Redesigning a minibinder for a four helix bundle

The starting design is a 65-residue minibinder that lays its three helices against a four helix bundle protein from Chitinophagaceae.

Target sequence: MRDFKKLLVWQKGIDLFIYTDKLVRKLPVAERYETCSQLRRAALSIPSNIAEGSAYHSQAQYRIYLERSLGSAFETETVLIAIDKSYPDSYAHEIAYCTSLVLEIQKMLMAFLVKLK

Starting binder: MDDDESDSELVKRQQSLSEEDQDKVRKLFSNYMKAKNRVKSNPDEVERLQDRFTADVERVLDEAQ

The predicted pose of the binder on its target:
Amino acid sequence: MRDFKKLLVWQKGIDLFIYTDKLVRKLPVAERYETCSQLRRAALSIPSNIAEGSAYHSQAQYRIYLERSLGSAFETETVLIAIDKSYPDSYAHEIAYCTSLVLEIQKMLMAFLVKLK
Amino acid sequence: MDDDESDSELVKRQQSLSEEDQDKVRKLFSNYMKAKNRVKSNPDEVERLQDRFTADVERVLDEAQ
């Protein structure tokens, strides 16, 4: 069983969640309720799936959870793009930072998945 | 066997991809997950899809150089 807290990708996933939560708090509440909820869920799912997958000895099960985590990372990026298109220039710094983190996480998870096989 | 989750060579190769090639990799994963969902509990088909996905990602990385 792996210690997921030592995984850099998990640590970056926690950081991403913290910063997406900060971004959500700045969005207009009434207009972005569904988007805000989706962003928070997708971002939290990244480290949650890594942690859950780390409980398995089976590489096949671990892979399933890493795949779910990568899917959540792409969902997070997609919601960030939607926010940026809906509010051009309004949250540029917050979106750029969250985007940088999630893109790095995607590359780390992709590398992980390629090596598992 | 290196237990480093990141495999810094593969991460660096992806970091050097153009935005277009990064989109290709995203689409490969999305299509792989959709195809895997359609075959559901057929383990031979799941393994075939996994192998194809891995090979396709490596091809994008190789062609980007």

The binder's first helix runs along target K107 to V114. Its second covers target E67, L70 and F74, while its third reaches target R63, M110, V114 and K117. Every structure and binding outcome here is computed, with nothing measured. Each step alters the working design, meaning the best one so far.

1. Problem: Binder R26, on helix 2, rests on target F74 and forms a salt bridge with E77. Does the R26D variant hold on as well as before? Solution: Yes, and it is predicted to do even better, so R26D is kept. Aspartate still touches F74 but loses the bridge, which leaves the gain unexplained by the contacts.

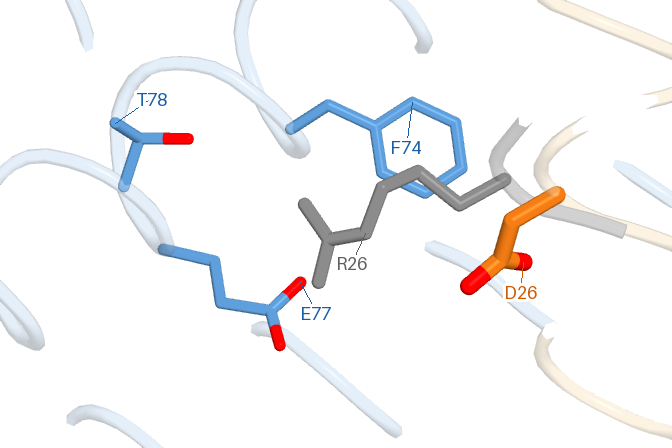
R26D beside target F74, E77 and T78, with the old side chain gray, the new one orange and target residues blue. Each close-up shows one of several predicted models, with close polar atoms joined by dashes; the text counts only contacts that most of the models share.

2. Problem: Binder S30, on helix 2, has no lasting target contact. If built, would S30L beat the working design? Solution: Probably not; it is predicted to fall short, and serine stays. Leucine reaches target F74, but contacts shift elsewhere: binder L10 leaves target V114, and binder Q14 loses its hydrogen bond to the backbone of target K107. Those losses may outweigh the gains.

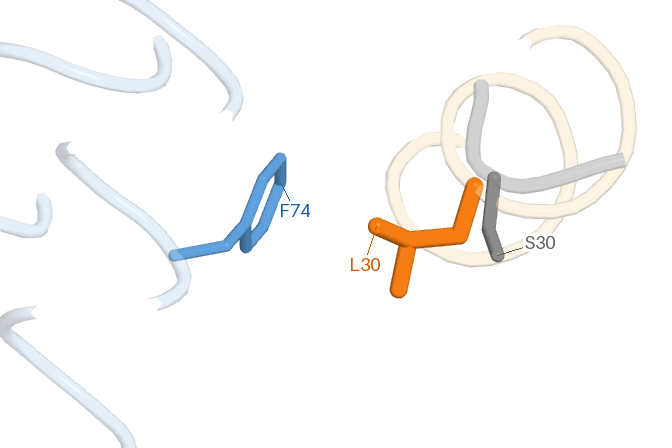
S30L beside target F74.

3. Problem: Binder Q50, on helix 3, lies against target R63. Does Q50F improve binding? Solution: Yes, by prediction, and it joins the working design. The ring touches both R63 and target L113, and binder E47 gains a salt bridge with R63. A nonpolar ring plausibly suits the leucine and the arginine's hydrocarbon stem better than a polar amide does.

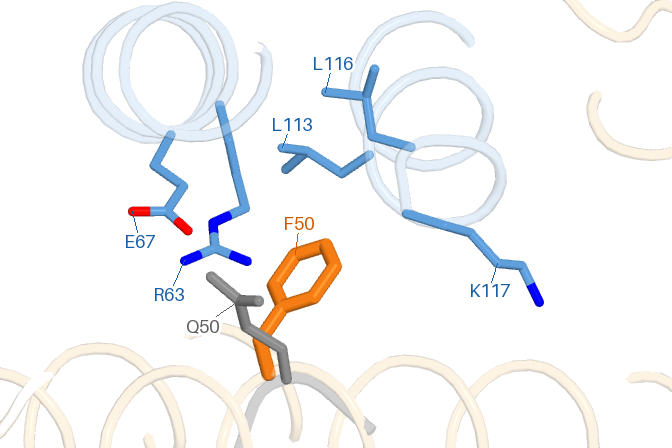
Q50F among target R63, E67, L113, L116 and K117.

4. Problem: Binder E5, in the opening loop, grazes target L7 and L8. Binder V25 (helix 2) and E58 (helix 3) meet target M110 and V114, respectively. Is it true that E5R, V25Y and E58W together make binding poorer? Solution: Yes, far poorer in the prediction, and all are dropped. No reliable bound arrangement emerges. The bulky rings may crowd the interface, but no one substitution can be blamed.

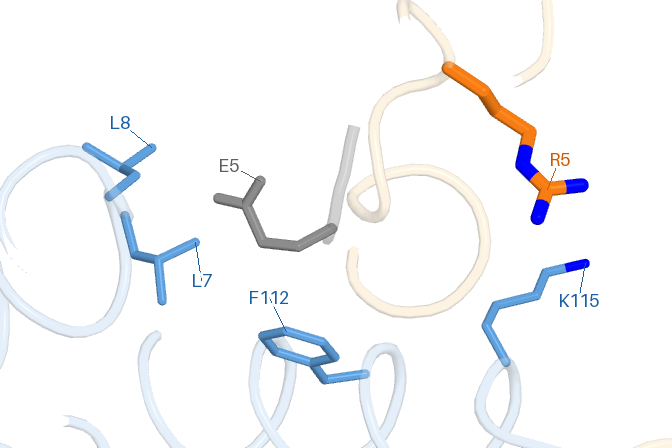
E5R overlaid on the earlier pose, near target L7, L8, F112 and K115.

5. Problem: Binder E47, on helix 3, pairs its charge with target R63. Is E47M predicted to bind more strongly? Solution: No, it appears to bind far more weakly, so glutamate stays. The binder's placement becomes uncertain. Uncharged methionine cannot form the salt bridge, which suggests that this pairing helps anchor the helix.

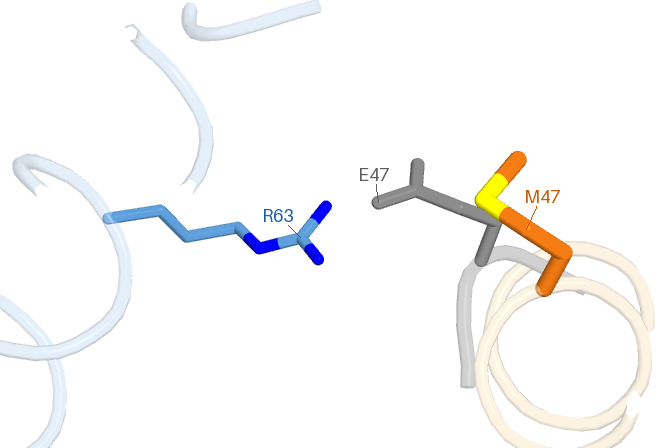
E47M overlaid on the earlier pose, beside target R63.

6. Problem: Binder Q22, on helix 2, only brushes target K107. Might Q22F make this a weaker binder? Solution: Yes, a much weaker one is predicted, and the substitution is set aside. The variant has no dependable position on the target. The ring may fit poorly among its present neighbours, though no contacts confirm that.

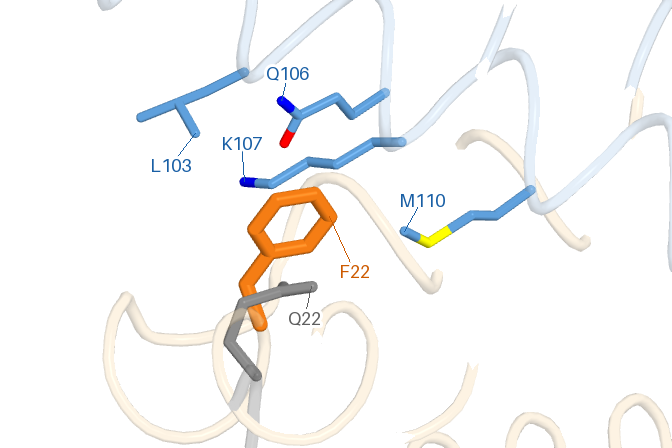
Q22F near target L103, Q106, K107 and M110.

7. Problem: Binder L10, on helix 1, touches target A111. Binder E47 bridges to target R63, and binder F50 covers target R63 and L113. With L10A, E47D and F50A, does the binder hold on as well? Solution: No, it is expected to hold less well, and none is kept. It sits differently: A10 and D47 lack stable contacts, and A50 just grazes target L44. Shortening all three side chains probably removes support for the earlier arrangement.

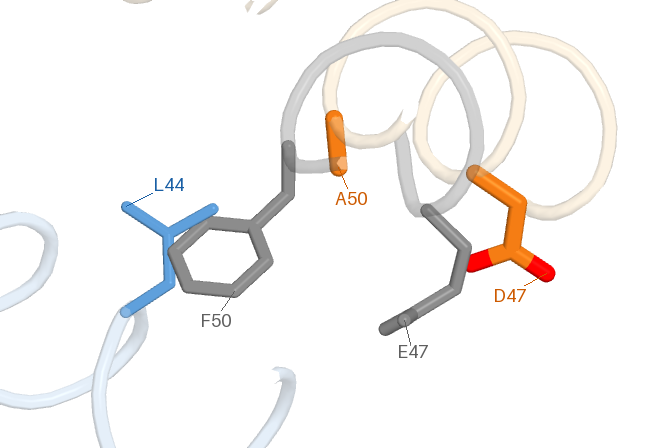
F50A and E47D with target L44, the old binder overlaid on the new pose.

8. Problem: Binder F29, on helix 2, nestles among target E67, L70, F74, M110 and L113. If made, would F29W outdo the working design? Solution: Probably not; its predicted binding falls far short, so F29 remains. No convincing complex results. A site that encloses phenylalanine so closely may have no room for tryptophan's second ring.

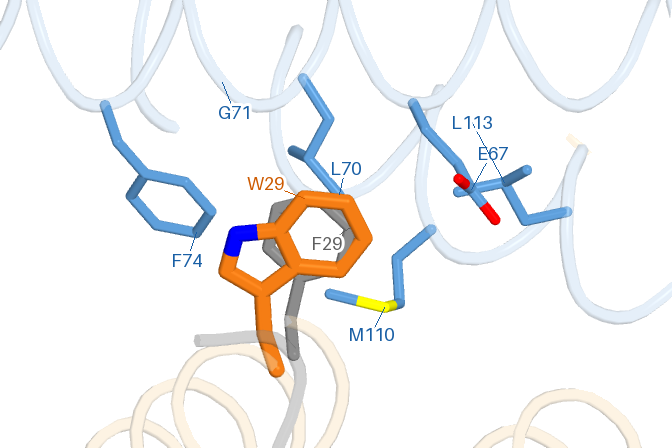
F29W among target E67, L70, G71, F74, M110 and L113.

9. Problem: Binder E5 skims target L7 and L8, binder Y32 on helix 2 leans on and hydrogen-bonds to target E67, and binder E47 pairs with target R63. Do E5D, Y32D and E47G improve binding? Solution: No, computed binding is far worse, and they are discarded. The pose is unresolved. Likely costs include an acid facing E67, a missing salt bridge and a helix-loosening glycine, but these cannot be separated.

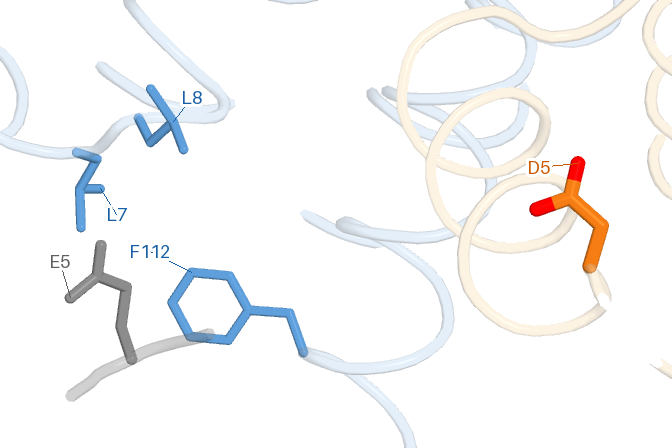
E5D overlaid on the earlier pose, near target L7, L8 and F112.

10. Problem: Binder D26 sits against target F74. Would a colleague be justified in expecting D26M to bind more poorly? Solution: Yes, it is predicted to bind far more poorly, so aspartate stays. The variant cannot be placed with confidence. Methionine usually suits an aromatic neighbour, so the contacts offer no explanation; this position may prefer a charged side chain.

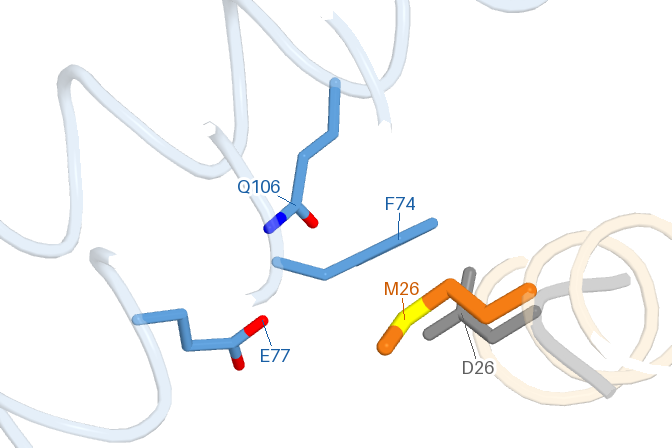
D26M near target F74, E77 and Q106.

11. Problem: Binder F53, on helix 3, presses on target M110. Is F53L predicted to bind more strongly? Solution: No, it appears far weaker, and F53 is retained. No trustworthy pose is found. Leucine is also hydrophobic, so the ring's size or flat face probably matters, either against the methionine or within the binder's own fold.

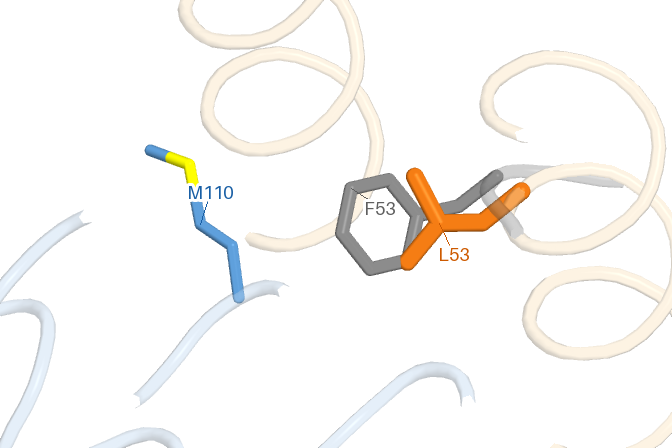
F53L beside target M110.

12. Problem: Binder M1, at the tip of the opening loop, makes no regular contact with the target. Might M1Y weaken binding? Solution: It is predicted to be about equivalent, and the working design stands. Tyrosine finds no steady partner either, which probably explains the indifference.

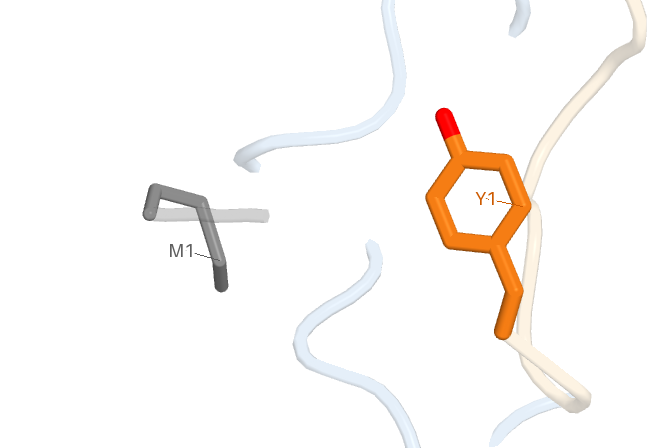
M1Y, with the old binder overlaid on the new pose and no target residue close enough to draw.

13. Problem: Binder E5 makes only glancing contact with target L7 and L8. Does E5I hold on as well as before? Solution: Yes, about as well in the prediction, and it is not adopted. Isoleucine meets target A111, F112 and K115, and its loop neighbours gain contacts too. However, binder D7 and V11 lose their packing against target K115 and K107, respectively, so the changes may cancel.

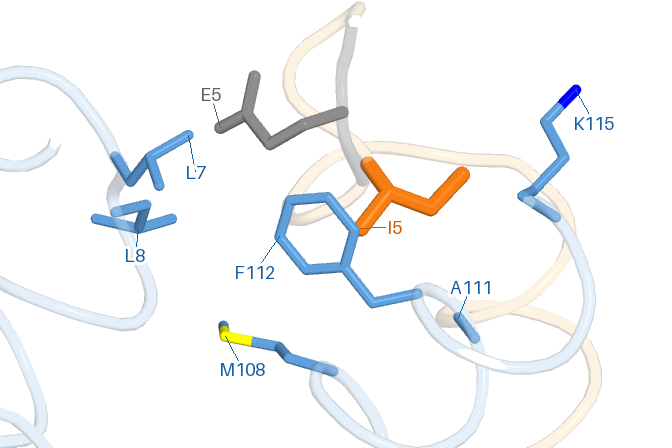
E5I with target L7, L8, M108, A111, F112 and K115.

14. Problem: Binder Q15, on helix 1, rests against target K107. Assuming Q15Y were built, would it beat the working design? Solution: Probably not; modelled binding falls far short, and glutamine stays. No clear docking position emerges. The larger, stiffer side chain may be hard to accommodate in this version of the interface.

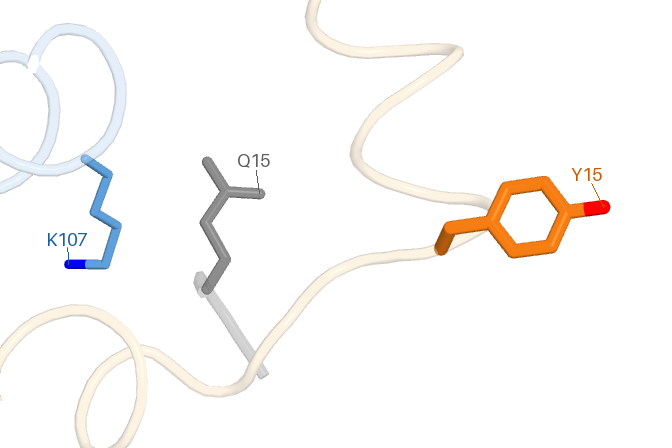
Q15Y overlaid on the earlier pose, beside target K107.

15. Problem: Binder Q14, on helix 1, touches target K107 and M110 and hydrogen-bonds to the K107 backbone. Binder Q22 grazes K107, and binder D26 meets target F74. Do Q14M, Q22F and D26K improve binding? Solution: Yes, predicted binding improves, and all three are carried forward. M14 gives up the hydrogen bond and covers target K107, M110 and A111. F22 lies on target Q106, K107 and M110, while K26 keeps F74 and restores the bridge to target E77. Elsewhere, binder F50 shifts from target L113 to L116. M14 and F22 may form a shared nonpolar patch over M110, which could explain why Q22F is tolerated here after failing alone. The credit belongs to the set.

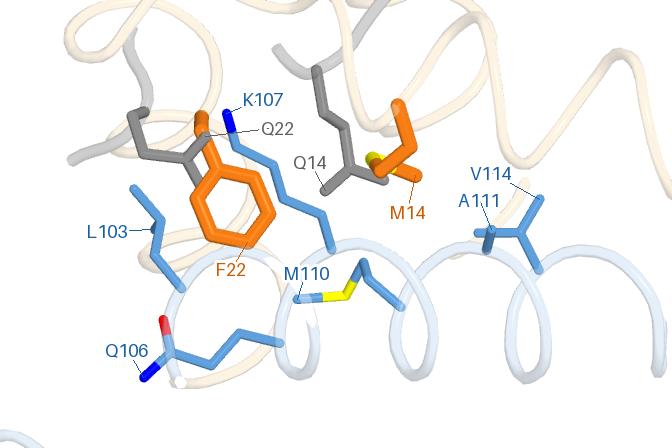
Q14M and Q22F near target L103, Q106, K107, M110, A111 and V114.

16. Problem: Binder Q15 now touches target E104 and K107 and hydrogen-bonds to the E104 backbone. Is it true that Q15Y binds more poorly than this working design? Solution: No, predicted binding is comparable, and Q15 stays. Tyrosine loses the hydrogen bond but spreads across target E104, K107 and M108, while binder F50 leaves target L116. The trade appears even, and the contrast with step 14 suggests that the altered surroundings accommodate the ring.

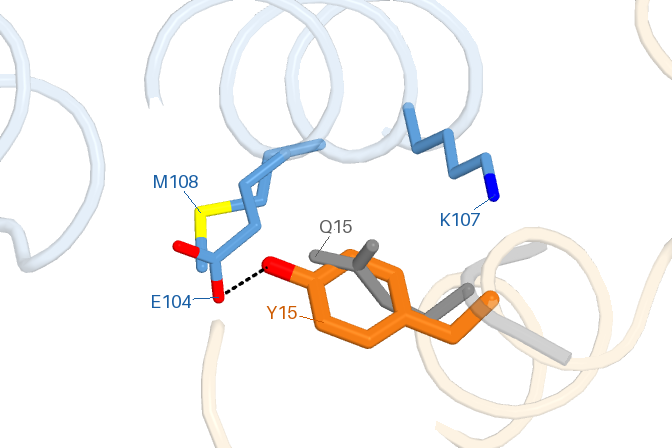
Q15Y beside target E104, K107 and M108.

The best design is the one from step 15. It differs from the start by Q14M, Q22F, R26K and Q50F, and is predicted to bind far better, with a confidently modelled interface.

Final binder: MDDDESDSELVKRMQSLSEEDFDKVKKLFSNYMKAKNRVKSNPDEVERLFDRFTADVERVLDEAQ

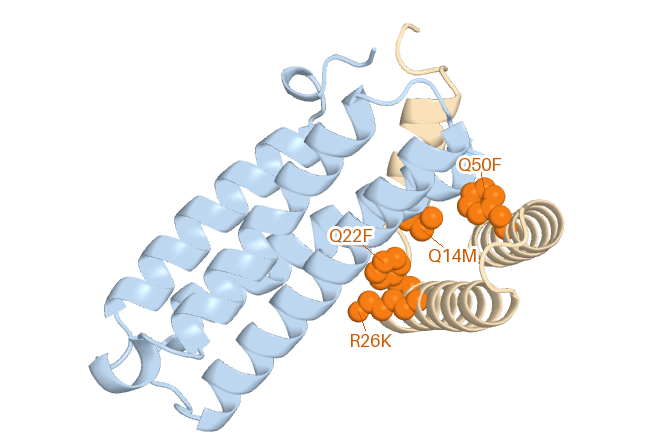
The final complex, with the target pale blue, the binder pale orange and side chains that differ from the start as orange spheres.

What does this target want? The predictions favor a close-fitting hydrophobic cover over target M110, supplied by binder M14, F22, V25, F29 and F53. They favor phenylalanine at binder positions 29, 50 and 53, and support M14, F22 and K26 as a group. Binder L10, T54 and V57 extend the packing over target V114.

Around that centre, the favored design matches charges: binder E47 with target R63, K26 with target E77, K36 with target E67, D7 with target K115 and E58 with target K117. Of these pairs, E47's has the most direct support. Binder Y32 adds a hydrogen bond to target E67.

On the binder, the predictions discourage enlarging F29, shrinking F53, removing the charge at 26 or 47, and placing leucine at 30. Single substitutions in the opening loop bring no gain, and rings at 15 or 22 are tolerated only in suitable surroundings.